Designing a minibinder for trigger factor

How does a small protein hold on to a surface that mixes oily side chains, charged groups and exposed backbone? Covering the oily parts is favorable, but every polar group that loses its water needs a new partner. This site on trigger factor from Paracoccaceae, built mostly of strands, poses that problem to an 85-residue minibinder. All structures and binding effects described here are computed predictions, and none is measured.

The target, possibly a single domain of the protein: MESLAEARSAEIASLWSLVGQWSLVRQIRHADGRKNSLTGEVVFTRSGSRLIQDESGLLRLDDQALEARQRLVWKQDGSLLRVHFADMRPFHEFPLGIADPEAVHDCPPDRYHVAYDFAHWPIWGSVWTVTGPRKDYVMNSTYTPDQGG

The starting binder: MTYRVLQVRRARVNDRLYVVVILEDDDGNRYVVVRRLGPDPFELKIRGPGVLDARLIVDDDGDTVLVITMDFPPGIVTAYLKLPR

This is the structural model for those sequences.
């Protein structure tokens, strides 16, 4: 029986703590009540000083299921984690050492806010809140280590 | 409800004619509509958040695949759907 003390490792130690394969569950809730979901996996691979995040899964949009793919690139700058789009444009950044860090990405007229949750490492997650003239949704993502890999 | 047309593509893929359209309604919802013309027609409508582009390709198995690019969290997502033969 795992104790709560073992489950309380609350923070990642470095960028490289993410390396590996993770199962991903994602739920999206729009302001108008519509819901979308994704189930899949994400693989973080070290490439020099960069960490490559490759996400793939089955995205459910209404009655359709589509194979979805996304890439992000992470870098560490001291105690700061910087996340970039695949073309290396900046996305957002947050400090290591905080169990629930937050960040904002402004892409006018839209605003993207993320709250990470590392308090139950190695299970971690994020909540994105996206607002704008034509966007209004919340997305919850949960990452679980893939032990069958 | 009024639709704004954001993209129209006409394509011949695997000797079939398709029209692929991106629509946006007054609430900002975006839709991809795919129509196959001719003797074996079909139509498909997908409501997708943040659709930026929709196009058709042929995959390694020879299937026609709809490829949708979306500004959908956390960033740009590429999504694939095999169309019926």
């Amino acid at each position: 029986m795992e104790s709560l003390a073992e489950a309380r490792s609350a923070e990642i130690a470095s960028l490289w703590s993410l390396v590996g394969q993770w199962s991903l569950v994602r739920q999206i809730r729009h302001a108008d009540g519509r819901k979308n979901s994704l189930t899949g996996e994400v693989v973080f691979t070290r490439s020099g000083s960069r960490l490559i995040q490759d996400e793939s899964g089955l995205l459910r949009l209404d009655d359709q299921a589509l194979e979805a793919r996304q890439r992000l690139v992470w870098k560490q700058d001291g105690s700061l984690l910087r996340v970039h789009f695949a073309d290396m444009r900046p996305f957002h950044e947050f400090p290591l050492g905080i169990a629930d860090p937050e960040a904002v990405h402004d892409c006018p007229p839209d605003r993207y806010h993320v709250a990470y949750d590392f308090a139950h490492w190695p299970i971690w997650g994020s909540v994105w809140t996206v607002t704008g003239p034509r966007k209004d949704y919340v997305m919850n993502s949960t990452y679980t280590p893939d032990q069958g890999g | 409800m009024t639709y704004r047309v954001l993209q129209v593509r006409r394509a011949r893929v695997n000797d079939r004619l398709y029209v692929v359209v991106i629509l946006e309604d007054d609430d900002g919802n975006r839709y991809v509509v795919v129509r196959r013309l001719g003797p074996d027609p079909f139509e498909l409508k997908i409501r997708g958040p943040g659709v930026l582009d929709a196009r058709l390709i042929v995959d390694d198995d020879g299937d026609t695949v709809l490829v949708i690019t979306m500004d959908f969290p956390p960033g740009i997502v590429t999504a694939y759907l095999k169309l019926p033969r």

Target residues are always labelled as such, and all others belong to the binder. At the start, binder strand 7 pairs with a target strand, backbone to backbone, through T78 and Y80. Nearby, F72 and the loop at P73 and P74 meet largely hydrophobic side chains, while I46 and M70 rest against target L61. This design is the first running best, and a variant's mutations carry forward only if it improves on the running best.

Problem. What happens with D27W/G75T/L81N, which alters a loop and two positions in strand 7?

Solution. The variant is predicted to be very harmful. W27 finds no steady partner. T75 settles against target Q70, L72 and F85, but P74 loses its backbone hydrogen bond to target Q70. N81 still meets target L66, now offering a polar amide to a hydrocarbon, a plausible cost.

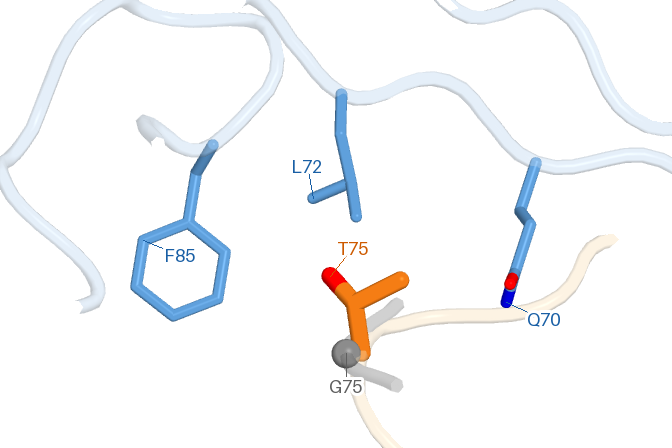
G75T beside target Q70, L72 and F85, with the old side chain gray, the new one orange and target residues blue. Throughout, dashed lines are the polar contacts of just the one model drawn; the text goes by what most predictions agree on, which may be fewer bonds.

Problem. How does D25I/A79H/Y80R, in strands 2 and 7, fare?

Solution. It too is predicted to be very harmful. Position 25 has no steady contact either way. H79 loses alanine's contact with target A68, and L81 shifts from target L66 to Q64, suggesting that histidine fits poorly. R80 keeps the backbone bond to target E67 but gives up tyrosine's packing against target E67 and R69.

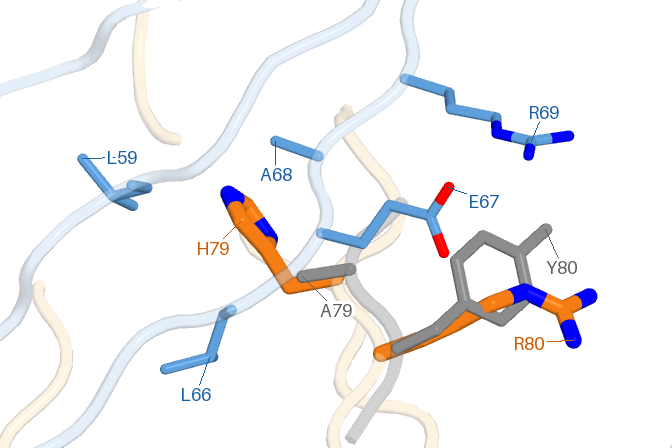
A79H and Y80R with target L66, E67, A68 and R69.

Problem. What about D27E/I46Y/D71Q, in a loop and strands 4 and 6?

Solution. The predicted effect is strongly harmful. D71 forms a salt bridge with target K135 and a hydrogen bond with target Y112, and neutral glutamine keeps neither. Y46 retains target Q64 but loses isoleucine's hydrophobic partner, target L61. Either loss could matter, while E27 has no lasting contact.

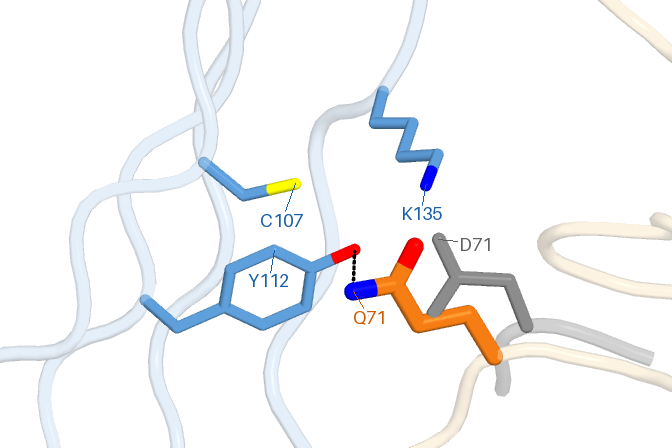
D71Q near target C107, Y112 and K135.

Problem. What follows from N29Q/G75A/T78F, in strands 3 and 7?

Solution. This set is predicted to be harmless, leaving things about level, and is not kept. Q29 reaches a hydrogen bond with target R34. A75 lies against target Q70 and F85 and takes over P74's backbone bond to the former, while A79 loses target A68. F78 preserves the pairing with target R69, which uses only backbone atoms.

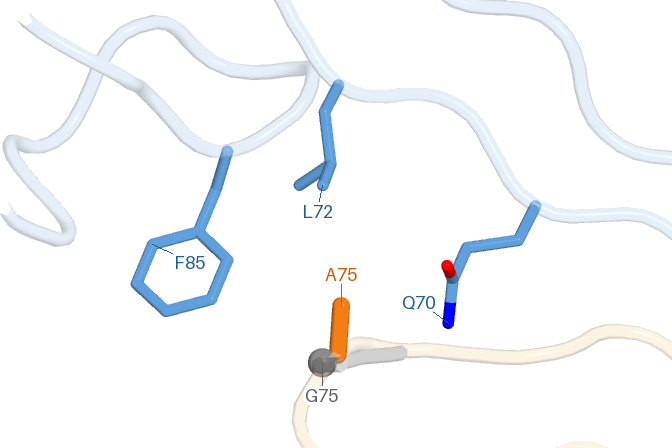
G75A with target Q70, L72 and F85.

Problem. Suppose strand 7 takes I76Q/A79E/L81Y. What then?

Solution. The result is predicted to be very harmful, and the binder can no longer be placed reliably. With no new contacts to read, we can only infer: A79 and L81 originally face target L66, where a charge and a bulky ring may be hard to accommodate.

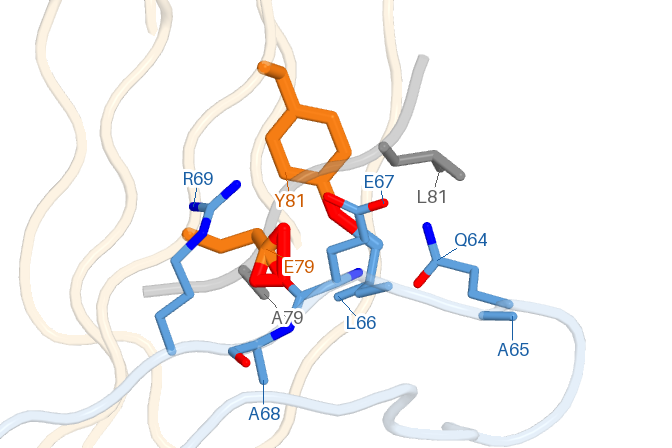
A79E and L81Y along target Q64 to R69.

Problem. Where does R47G/I76Y/Y80N, in strands 4 and 7, lead?

Solution. It is predicted to be harmful. G47 gains a backbone bond to target D62 and escapes the like charge of target R34, but loses arginine's packing there. Y76 only grazes the surface. N80 keeps the strand pairing without tyrosine's cover of target E67 and R69. Lost packing may outweigh the gains.

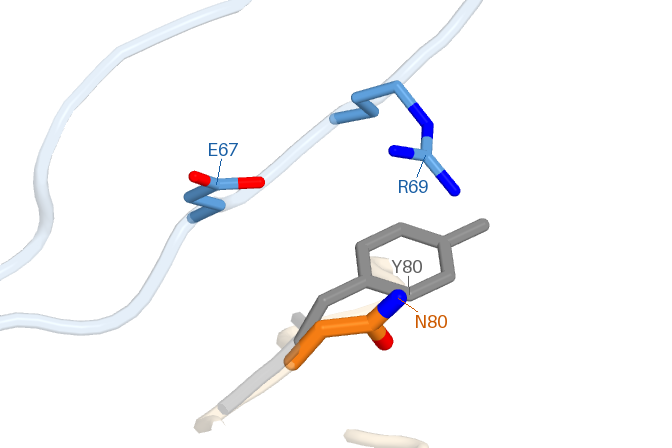
Y80N opposite target E67 and R69.

Problem. D27E/N29M/D71E lengthens two acids and alters strand 3. What do you expect?

Solution. A harmful effect is predicted. E71 keeps aspartate's bonds to target Y112 and K135, E27 approaches the like charge of target D32, and M29 holds nothing. P73 gains packing, but F72 loses target Y137 and P74 its bond to target Q70. Preserving charge may not preserve local geometry.

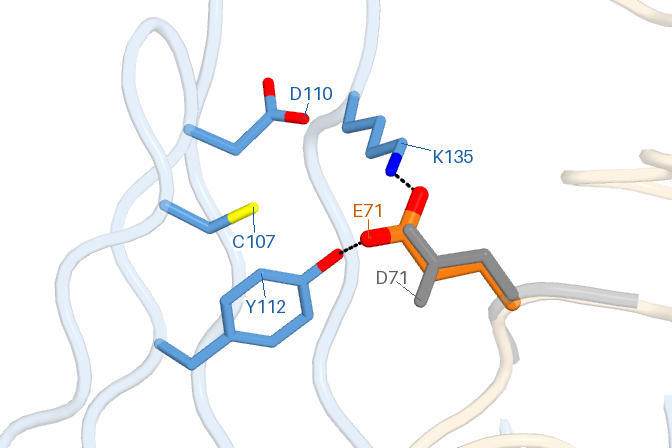
D71E among target D110, Y112 and K135.

Problem. How about N29Q/G48L/L81V, in strand 3, a loop and strand 7?

Solution. This is predicted to be severely harmful. The shorter V81 scarcely reaches target L66, which L48 now contacts instead, and Q29 has no stable partner. P49 loses target H30, F72 loses target Y137, and P74 loses its bond to target Q70, suggesting a wider shift in fit.

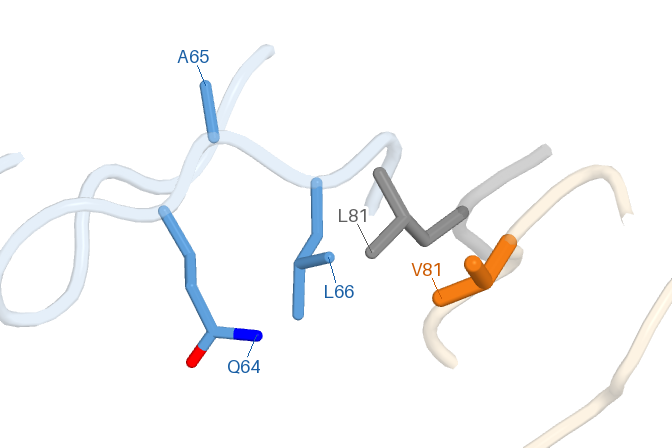
L81V beside target Q64, A65 and L66.

Problem. What does G28Y/I46G/T78E do across strands 3, 4 and 7?

Solution. It is predicted to be very harmful. Y28 gains packing against target R134, and E78 keeps the backbone pairing. Glycine at 46, however, has no side chain to cover target L61. P49 moves there from target H30, and F72 loses target Y137, perhaps as the interface adjusts to the gap.

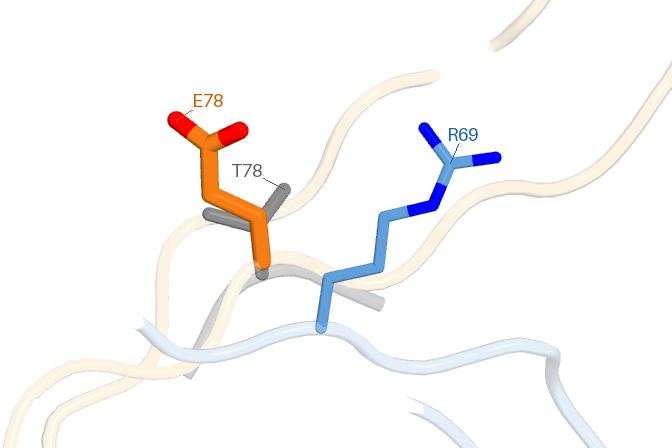
T78E opposite target R69.

Problem. How does strand 7 respond to I76Y/T78F/A79R?

Solution. The prediction is very harmful, with no dependable arrangement of the complex. T78F has appeared in a harmless variant and I76Y in a less damaging one. Suspicion therefore falls on A79R, which puts a long, charged chain where a methyl group meets target L66 and A68.

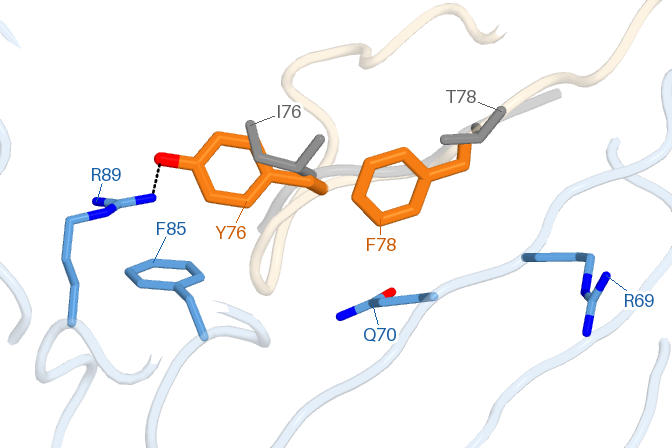
I76Y and T78F with target R69, Q70, F85 and R89.

Problem. What comes of R47G/D71R/L81N, which includes a charge reversal in strand 6?

Solution. It is predicted to be strongly harmful. R71 loses the bonds to target K135 and Y112 and lies near the positive target R89, so attraction probably gives way to repulsion. G47 makes only glancing contact, and N81 again sets an amide against target L66.

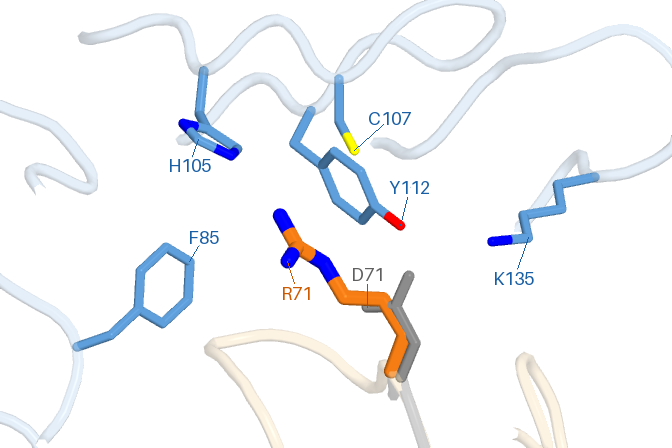
D71R with target H105, C107, Y112 and K135.

Problem. And D71N/F72L/P73D, where strand 6 runs into the loop?

Solution. These mutations are predicted to be harmful. L72 keeps target I28 and Y137 and adds target M139, while D73 trades target M139 for target Y112 and W128. N71 resembles aspartate in shape but loses its salt bridge and hydrogen bond, which the new packing may not repay.

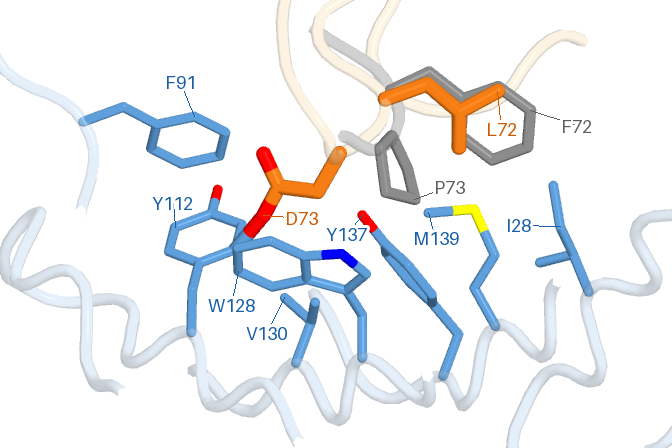
F72L and P73D among target I28, Y112, W128, Y137 and M139.

Problem. What if the loops take D26Y/P73K/P74E?

Solution. The outcome is predicted to be very harmful. Y26 makes no steady contact. K73 gains a backbone bond to target Y137 but nears the like charge of target R26. E74 keeps target F91 while losing target W128, M139 and Q70. A carboxylate probably suits this hydrophobic patch less than proline's ring does.

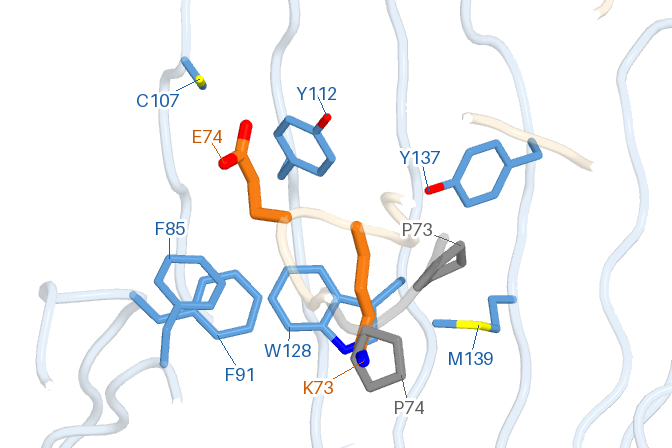
P74E and P73K near target F91, Y112, W128 and M139, with the old binder laid onto the new pose.

Problem. What if that loop region and strand 7 take P73A/G75H/Y80R?

Solution. The variant is predicted to be helpful and becomes the running best. A73 exchanges proline's packing against target M139 for backbone bonds to target Q70 and Y137; unlike proline, alanine has a backbone NH to donate. H75 rests against target F85 and makes the backbone bond to target Q70 that P74 loses. R80 keeps the strand pairing. Since Y80R also occurs in a very harmful variant, the changes at 73 and 75 are the likelier cause, though neither is isolated.

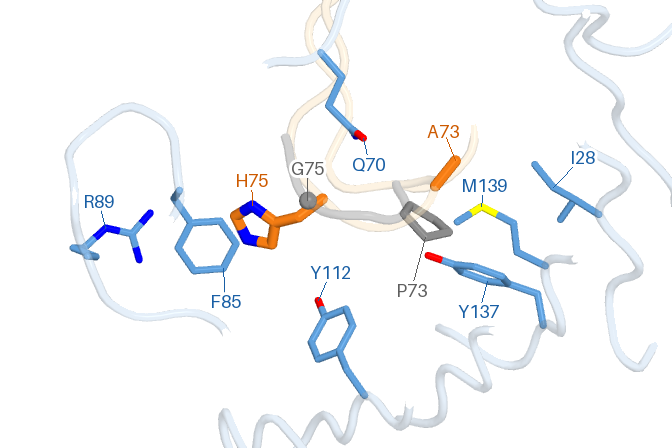
P73A and G75H with target Q70, F85, Y137 and M139.

Problem. On this new background, what does R4K/I46K/F72L do in strands 1, 4 and 6?

Solution. It is predicted to be very harmful, and no trustworthy placement emerges to explain why. R4K conserves charge. I46K, though, puts a charge where isoleucine covers target L61, and F72L removes a ring that now spans target I28, H30, N36 and Y137.

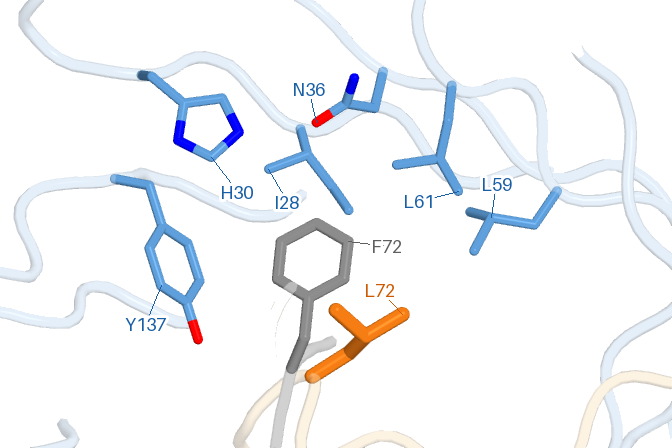
F72L near target I28, H30, N36 and Y137.

Problem. How does G28L/V77L/T78I, in strands 3 and 7, compare?

Solution. Predicted to be helpful, it becomes the running best. L28 lies against target P133 and R134, where glycine offers almost nothing. L77 keeps valine's contact with target Q70 and extends to target L59 and A68, although A79 loses the latter. I78 maintains the backbone pairing, and R47 gains a salt bridge with target D32. Broader nonpolar contact is a plausible reason.

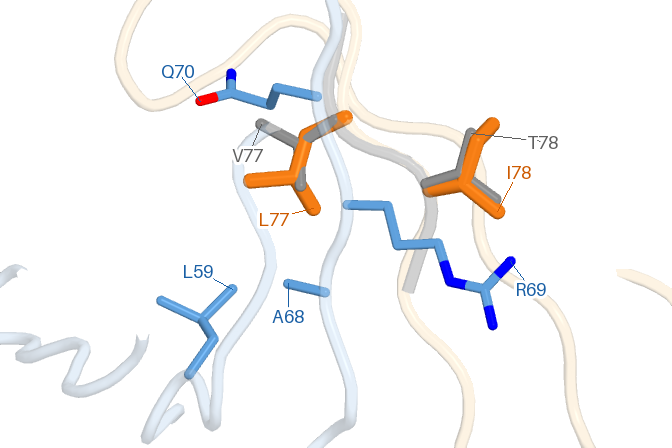
V77L and T78I with target L59, A68, R69 and Q70.

Problem. What results from I46M/R47Q/F72L, in strands 4 and 6?

Solution. The change is predicted to be harmful. M46 leaves target L61 for target L66. Q47 hydrogen-bonds to target N36 and D62 but forfeits the salt bridge with target D32. L72 loses target H30 and N36, and P49 also loses target H30, so leucine seems to cover this patch less fully than phenylalanine.

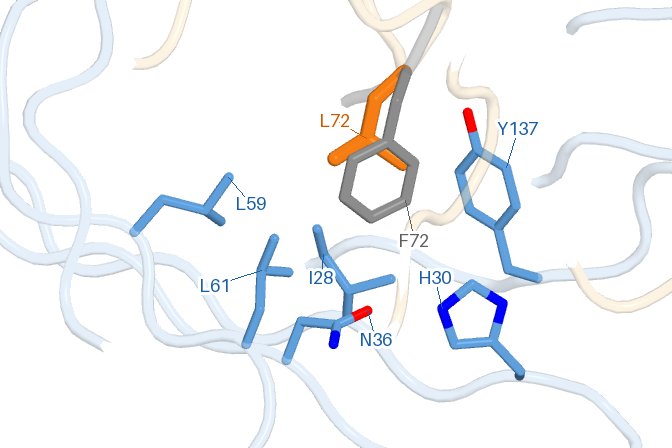
F72L amid target I28, H30, N36, L61 and Y137.

The best design overall carries G28L/P73A/G75H/V77L/T78I/Y80R. It is predicted to be far better than the start, with a confidently modelled interface.

Its sequence: MTYRVLQVRRARVNDRLYVVVILEDDDLNRYVVVRRLGPDPFELKIRGPGVLDARLIVDDDGDTVLVITMDFAPHILIARLKLPR

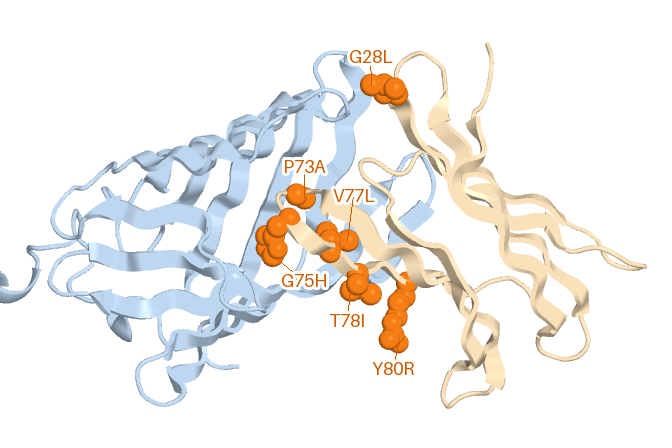
The whole final complex, with the target pale blue, the binder pale orange and side chains that differ from the start as orange spheres.

What, then, does this target want? Because the mutations come in groups, each preference is an inference. The predictions favor a strand paired through positions 78 and 80 with target R69 and E67, where the backbone bonds survive various side chains. Around these they favor nonpolar residues of the right size: leucine at 77, small alanine at 79 and leucine at 81, facing target L59, A68 and L66.

They also favor isoleucine at 46 against target L61, aspartate at 71 beside target K135, phenylalanine at 72 and proline at 74 against the target's rings, and arginine at 47 near target D32. Alanine at 73 and histidine at 75 accompany backbone bonding to target Q70, and leucine at 28 adds contact with the target loop at P133 and R134. The predictions disfavor bulk or charge at 79, polar or shorter residues at 81, charge at 74, and every replacement tried at 46, 71 and 72.